# Swapping side chains on a nanobody against a bacterial reductase

The target is a bacterial NADPH-dependent 7-cyano-7-deazaguanine reductase: MSNKSAYEDLQKHVRSLKTPEIEVWKNQYPDKPYSVSIEIPEFTCICPKTGLPDFAFIKIEYAPDKCCIELKSFKMYTIFYRNIGIFNEHVINKILEDFVAACKPRWAKISGEFNPRGGIKTVVCREYKRK

The starting binder is a 124-residue nanobody: QVQLQESGGGLVQAGGSLRLSCAASEHTDSFLGIGWFRQAPGKEREFVAAINTATDYTYYADSVKGRFTISRDNAKRTQYLQMSSLKPEDTAVYYCAAAREVLSVSRPEKWDYWGQGTQVTVSS

Here is the predicted structure of the unmutated complex.
Amino acid sequence: MSNKSAYEDLQKHVRSLKTPEIEVWKNQYPDKPYSVSIEIPEFTCICPKTGLPDFAFIKIEYAPDKCCIELKSFKMYTIFYRNIGIFNEHVINKILEDFVAACKPRWAKISGEFNPRGGIKTVVCREYKRK
Amino acid sequence: QVQLQESGGGLVQAGGSLRLSCAASEHTDSFLGIGWFRQAPGKEREFVAAINTATDYTYYADSVKGRFTISRDNAKRTQYLQMSSLKPEDTAVYYCAAAREVLSVSRPEKWDYWGQGTQVTVSS
Repeated sequence: MSNKSAYEDLQKHVRSLKTPEIEVWKNQYPDKPYSVSIEIPEFTCICPKTGLPDFAFIKIEYAPDKCCIELKSFKMYTIFYRNIGIFNEHVINKILEDFVAACKPRWAKISGEFNPRGGIKTVVCREYKRK
Repeated sequence: QVQLQESGGGLVQAGGSLRLSCAASEHTDSFLGIGWFRQAPGKEREFVAAINTATDYTYYADSVKGRFTISRDNAKRTQYLQMSSLKPEDTAVYYCAAAREVLSVSRPEKWDYWGQGTQVTVSS
């Protein structure tokens, strides 16, 4: 018989999880291809199985189109996860989906390097490209 | 000067529908954000719905999700709020708003242009 933690049921609904707003501002160079790299070296969320914290270094790169991410709001967005039980794979996908929904970049890439647990280190990566 | 003018407000019975319109002096693509706020007597102005015109992503307050739909017609310089399943709690002055360069649904002070408001009253 499996024991469910209080956090496991969120995983079924992770894509609809209500999160703080990621604000955006108008890119004044929409005709110039450039990229922005954002690093979050102390990202934290909660392991759904154990209730203990997971730690990660997260890097996001993106090429802005019409709008850019407002960094203070994005910082608050990432801090929200400190009390959220979410699998490493799910949180990286959720962040990229929310990021892309906010600013619709030409492309974006995310990687999350999670600290080892149980002798296993997980690195989760995902890319978005506009068609 | 940017001008926004709401129309379509009025008195409606609970469960009814209303469509609000907002005519702008510029095409909606000239703004990063377009949307609606409302203010009931004795309460602070609250967010209702918005569109990010760069991405076409739509935002809704939890209290209106599933009942209200925001849309726009860029060529007609108009945004719309279709309201369905109206409740007495929806009674408020509804304001059309636009933001030129910064979009924030949680901070009304970031919105640059406002209409004068249209009253919506929902009777039980």

Residues are numbered sequentially along each chain, without an antibody scheme. The nanobody's CDR3 loop follows the target from Glu21 to Lys26, CDR1 rests against target Val24 and Trp25, and CDR2 meets target Lys66 and a helix end spanning Ala101 to Lys104.

All structures and binding effects here are computed, not measured. Each candidate is compared with the working design, the best so far.

## Leu32Thr and Asn52Tyr

Problem: Can this candidate out-bind the starting design?

Solution: No, it is predicted to fall far short. Originally, CDR1's Leu32 sits against target Val24 and Trp25, while CDR2's Asn52 hydrogen-bonds to the backbone of target Ala102. The candidate has no reliable pose, so neither swap can be singled out.

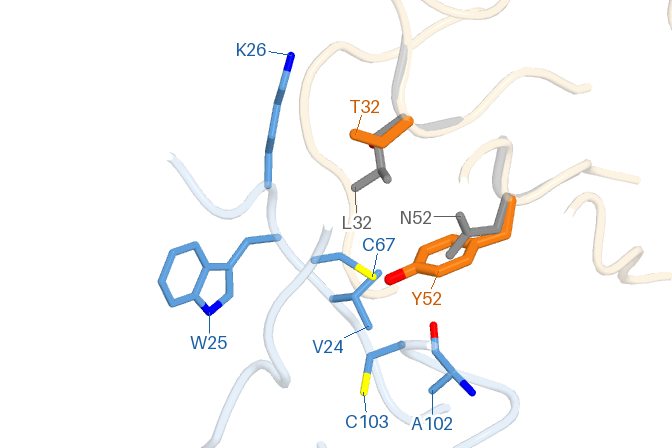
Leu32Thr and Asn52Tyr are overlaid on the earlier pose, old side chains gray and new ones orange, with target Val24, Trp25 and Ala102 in blue. The close-ups each come from a single predicted structure, whose polar contacts are dashed; only those that persist from model to model count as bonds in the text.

## Tyr57Asn

Problem: Tyr57Asn would impair recognition of the target. True?

Solution: Not true; recognition is predicted to improve. In CDR2, tyrosine leans on target Ala101, whereas asparagine hydrogen-bonds to that residue's backbone and to target Lys104. A small amide seems to suit this helix end, even though binder Asn52 loses its bond and binder Thr55 leaves target Cys103. The swap is kept.

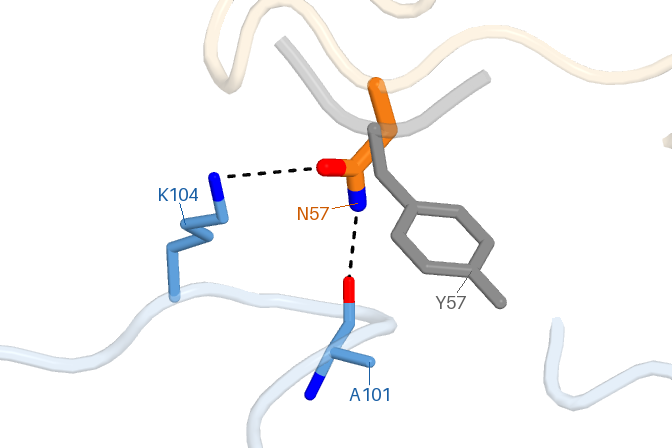
Tyr57Asn appears beside target Ala101 and Lys104.

## Ser30Gln

Problem: Is Ser30Gln expected to enhance or reduce affinity?

Solution: It is expected to do neither. Neither side chain at this CDR1 position holds a steady contact with the target. Binder Ala54 gains a backbone hydrogen bond to target Lys66 without evident benefit, and Ser30 stays.

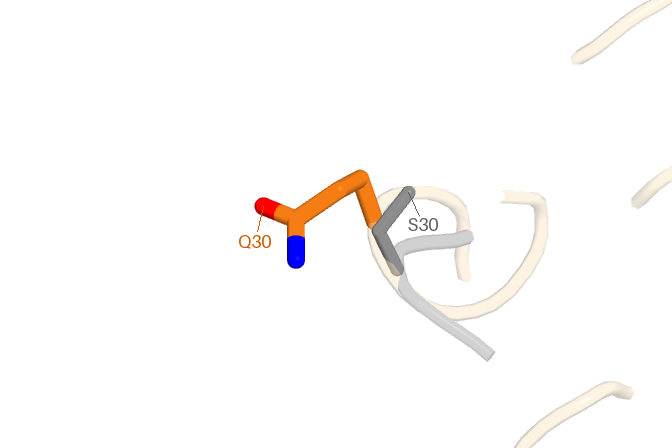
Ser30Gln is shown with no target residue near enough to draw.

## Thr55Val and Ser104Pro

Problem: If this candidate were made, would it lose grip on the target?

Solution: Yes, its predicted grip would loosen greatly. In CDR2, valine preserves threonine's contact with target Lys104 and adds a backbone hydrogen bond. In CDR3, proline loses serine's hydrogen bond to target Glu23, and neighbouring Val105 loses its backbone bond to target Glu21. Proline's rigid ring and missing hydroxyl may be responsible, but this pair alone cannot show that.

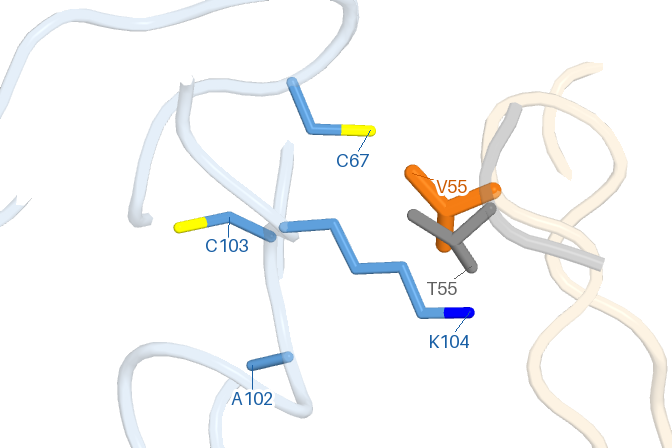
Thr55Val is shown with target Cys67, Ala102, Cys103 and Lys104.

## Val102Leu

Problem: How does Val102Leu alter the way the binder recognises the target?

Solution: Predicted recognition improves. This CDR3 valine only grazes target Val24 and Trp25, while leucine settles against target Glu70. One more carbon probably gives it the reach to pack there. Leu102 joins Asn57 in the working design.

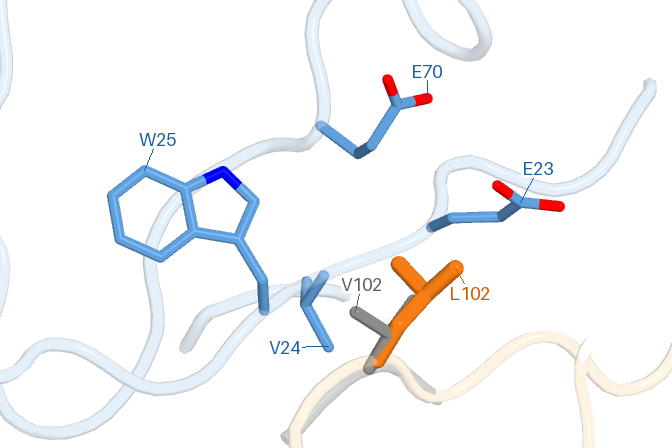
Val102Leu appears among target Glu23, Val24, Trp25 and Glu70.

## Thr55Glu

Problem: Up, down or flat: how does Thr55Glu affect binding?

Solution: Down, in the prediction. Threonine touches target Lys104 and now also bonds to it through its backbone. Glutamate trades that bond for one to the backbone of target Lys66, and brings its negative charge near target Asp65. Binder Asn57 also loses its bond to target Ala101. Repulsion and lost bonds plausibly outweigh the new contact, and the swap is dropped.

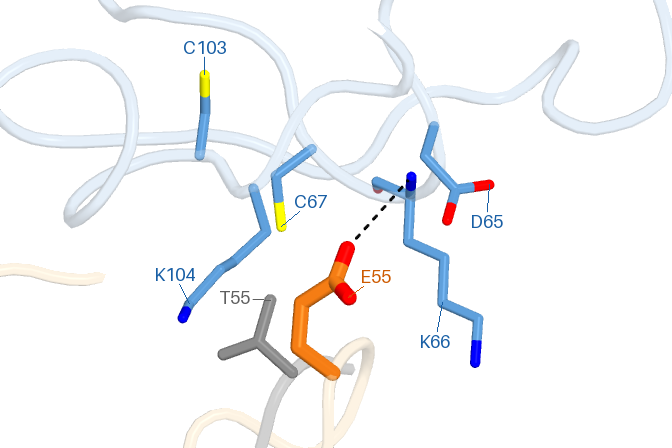
Thr55Glu is drawn with target Asp65, Lys66 and Lys104.

## Ser104His and Ser106Tyr

Problem: Can this candidate out-bind the working design?

Solution: No, its computed binding is far weaker. CDR3's Ser104 and Ser106 hydrogen-bond to target Glu23 and Glu21, respectively. Bulky rings may not fit where these small hydroxyls do, but the candidate cannot be placed with enough confidence to tell.

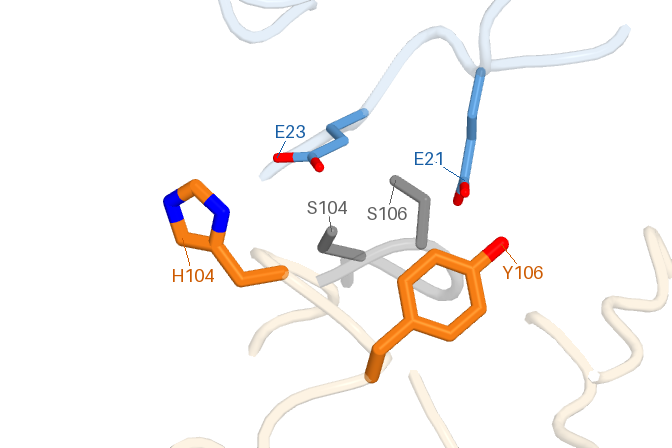
Ser104His and Ser106Tyr appear with target Glu21 and Glu23.

## Thr55Val

Problem: Thr55Val alone would impair recognition. True?

Solution: Not true; modelled recognition stays steady. Valine, similar in shape to threonine, still rests on target Lys104, though without the backbone hydrogen bond. The hydroxyl seems dispensable, which points to Ser104Pro as the likelier cause of the earlier pair's loss. The working design is unchanged.

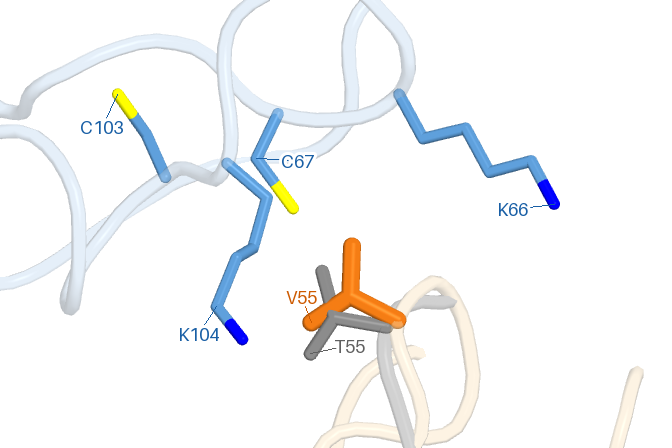
Thr55Val is drawn beside target Lys66, Cys67, Cys103 and Lys104.

## Thr55Ile and Glu101Gln

Problem: Is this pair expected to enhance or reduce affinity?

Solution: It is expected to enhance it. Isoleucine gives up threonine's backbone bond but touches target Cys103 as well as Lys104. In CDR3, glutamine retains glutamate's backbone pairing with target Lys26 and adds a hydrogen bond to target Gln28. Broader nonpolar contact, the new bond or both could explain the gain. Both swaps are carried forward.

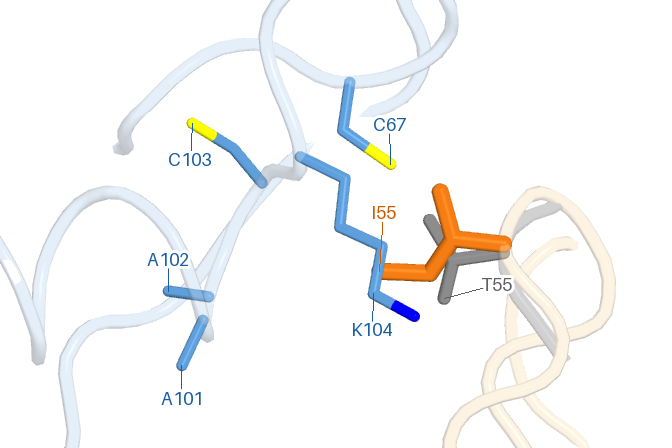
Thr55Ile appears with target Cys67 and Ala101 through Lys104.

## Ala54Val and Leu102Val

Problem: Would a candidate with these swaps lose its grip?

Solution: Yes, its grip is predicted to loosen. In CDR2, Val54 makes the same contacts with target Lys66 as alanine. Binder Val102 gives up target Glu70 and merely brushes Glu23 through Trp25, while binder Leu32 loses target Val24. Undoing the earlier leucine gain is the likely cause, although Ala54Val is not tested alone.

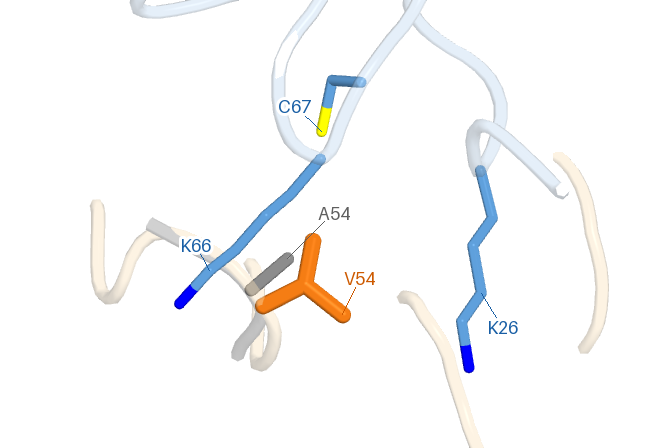
Ala54Val is shown near target Lys26, Lys66 and Cys67.

## Ile55Asp and Val105Tyr

Problem: How do these swaps alter recognition of the target?

Solution: Predicted recognition worsens. Aspartate forms a salt bridge with target Lys104 but loses isoleucine's contact with target Cys103. In CDR3, tyrosine keeps valine's backbone bond and packing with target Glu21. The salt bridge may not repay the cost of stripping water from a charge, though the tyrosine could also contribute.

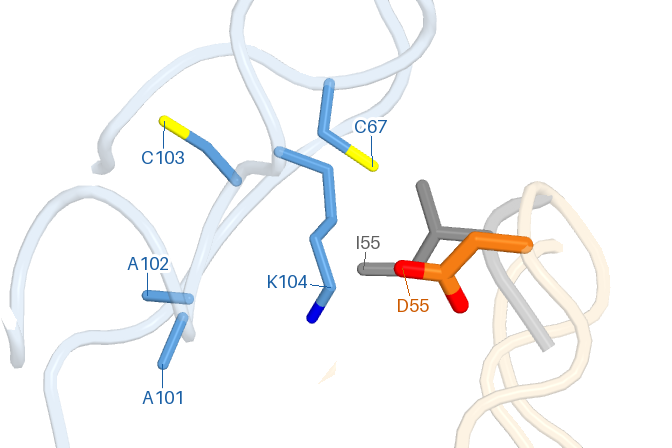
Ile55Asp is drawn with target Cys67 and Ala101 through Lys104.

## Leu103Lys and Ser104Met

Problem: Up, down or flat: where does this pair take binding?

Solution: Sharply down, by prediction. In the working design's CDR3, Leu103 pairs backbone to backbone with target Val24, and Ser104 bonds to target Glu23. The candidate yields no trustworthy pose. An added charge or the lost hydroxyl might unsettle this stretch, but the effects cannot be separated.

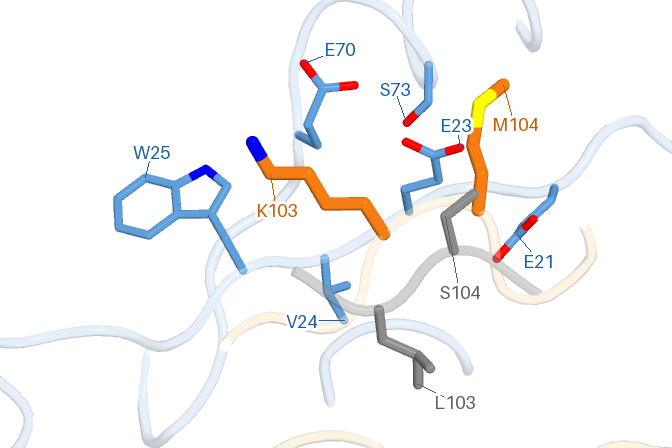
Leu103Lys and Ser104Met are overlaid on the earlier pose, near target Glu21, Glu23, Val24 and Glu70.

## Leu32Tyr and Arg107His

Problem: Can this candidate bind better than the working design?

Solution: No, it is predicted to do far worse. Tyrosine keeps leucine's contacts with target Val24 through Lys26 and adds Cys67, while binder Ile55 moves from target Cys103 toward Lys66 and Cys67. In CDR3, histidine loses arginine's salt bridge to target Glu23, which binder Lys110 takes up. These contacts do not readily explain so large a drop.

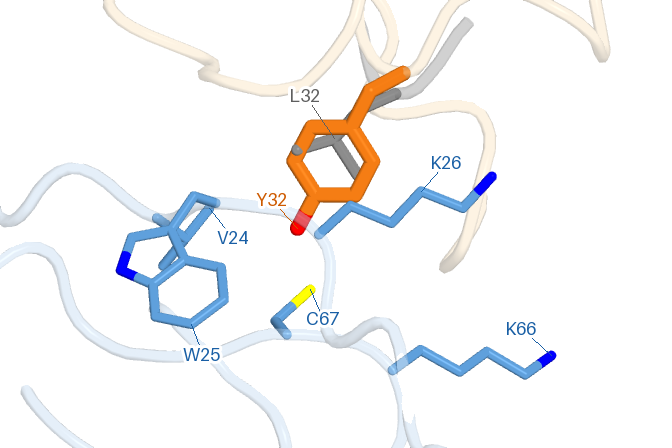
Leu32Tyr appears among target Val24, Trp25, Lys26, Lys66 and Cys67.

## Arg107His

Problem: Arg107His alone would impair recognition. True?

Solution: Not true; predicted recognition holds about level. Histidine hardly reaches target Glu23, but binder Lys110 again supplies the salt bridge, perhaps compensating. This implicates Leu32Tyr, alone or in combination, in the previous loss. Arg107 stays.

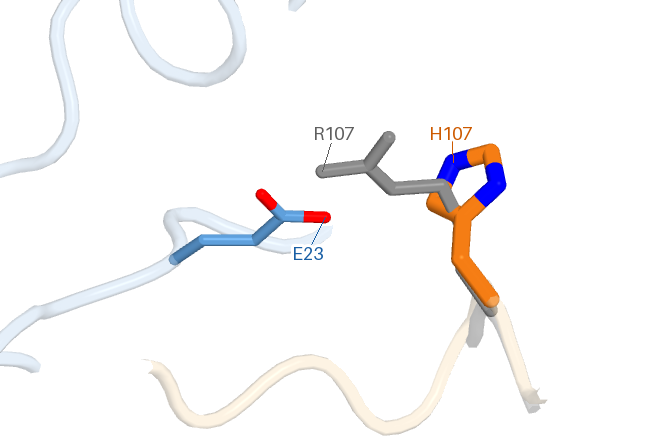
Arg107His is shown beside target Glu23.

## Asn52Trp

Problem: Is Asn52Trp expected to raise or lower affinity?

Solution: It is expected to lower it greatly. Asparagine only skims target Val24, Cys67 and Ala102. Tryptophan finds no lasting contact, and the pose shifts: binder Leu32 loses target Val24 and Trp25, and binder Ile55 loses target Cys103. There is probably too little room for the large ring, and the swap is dropped.

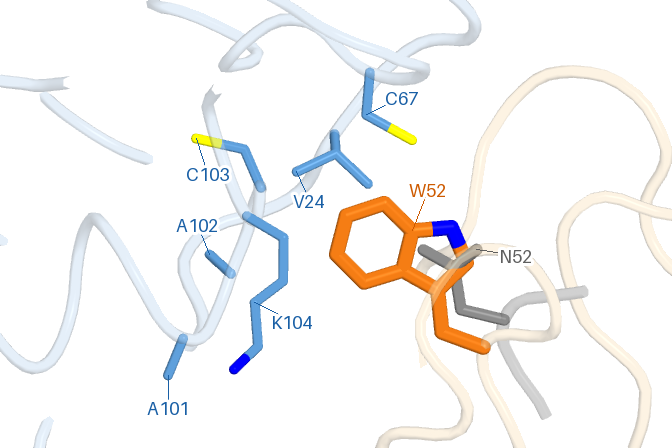
Asn52Trp is drawn with target Val24, Cys67 and Ala101 through Lys104.

## What this target wants from a binder

The best design carries Thr55Ile, Tyr57Asn, Glu101Gln and Val102Leu. Its interface is confidently modelled, and it is predicted to bind far better than the start.

Its sequence is: QVQLQESGGGLVQAGGSLRLSCAASEHTDSFLGIGWFRQAPGKEREFVAAINTAIDNTYYADSVKGRFTISRDNAKRTQYLQMSSLKPEDTAVYYCAAARQLLSVSRPEKWDYWGQGTQVTVSS

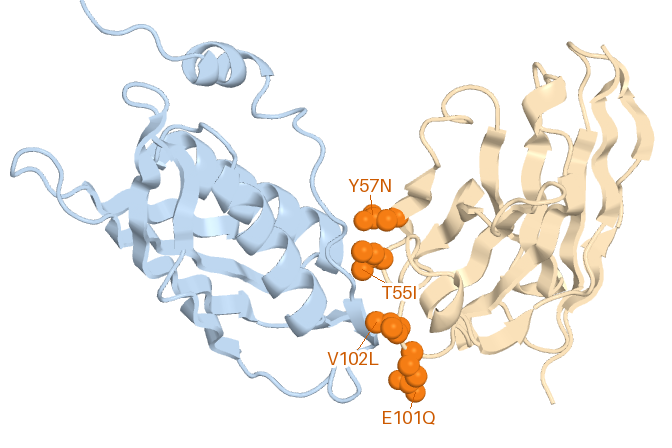
The final complex shows the target in pale blue and the binder in pale orange, with changed side chains as orange spheres.

The predictions favor a CDR3 whose backbone stays bonded to target Glu21, Val24 and Lys26, with small serines at binder positions 104 and 106 facing the target's glutamates. They prefer leucine to valine at binder 102, where it reaches target Glu70, and asparagine to tyrosine at binder 57, where it bonds to the helix end. Nonpolar Ile55 and neutral, hydrogen-bonding Gln101 are favored as a pair, and Leu32 covers target Val24 through Lys26.

On the binder, the predictions argue against large aromatics at 52 and glutamate at 55. Less directly, paired swaps caution against aspartate at 55, replacing Leu32 or disturbing the CDR3 serines. Positions 30 and 107 tolerate the swaps tried. Overall, the favored changes add a hydrogen bond or a little reach while leaving the CDR3 backbone pairing intact.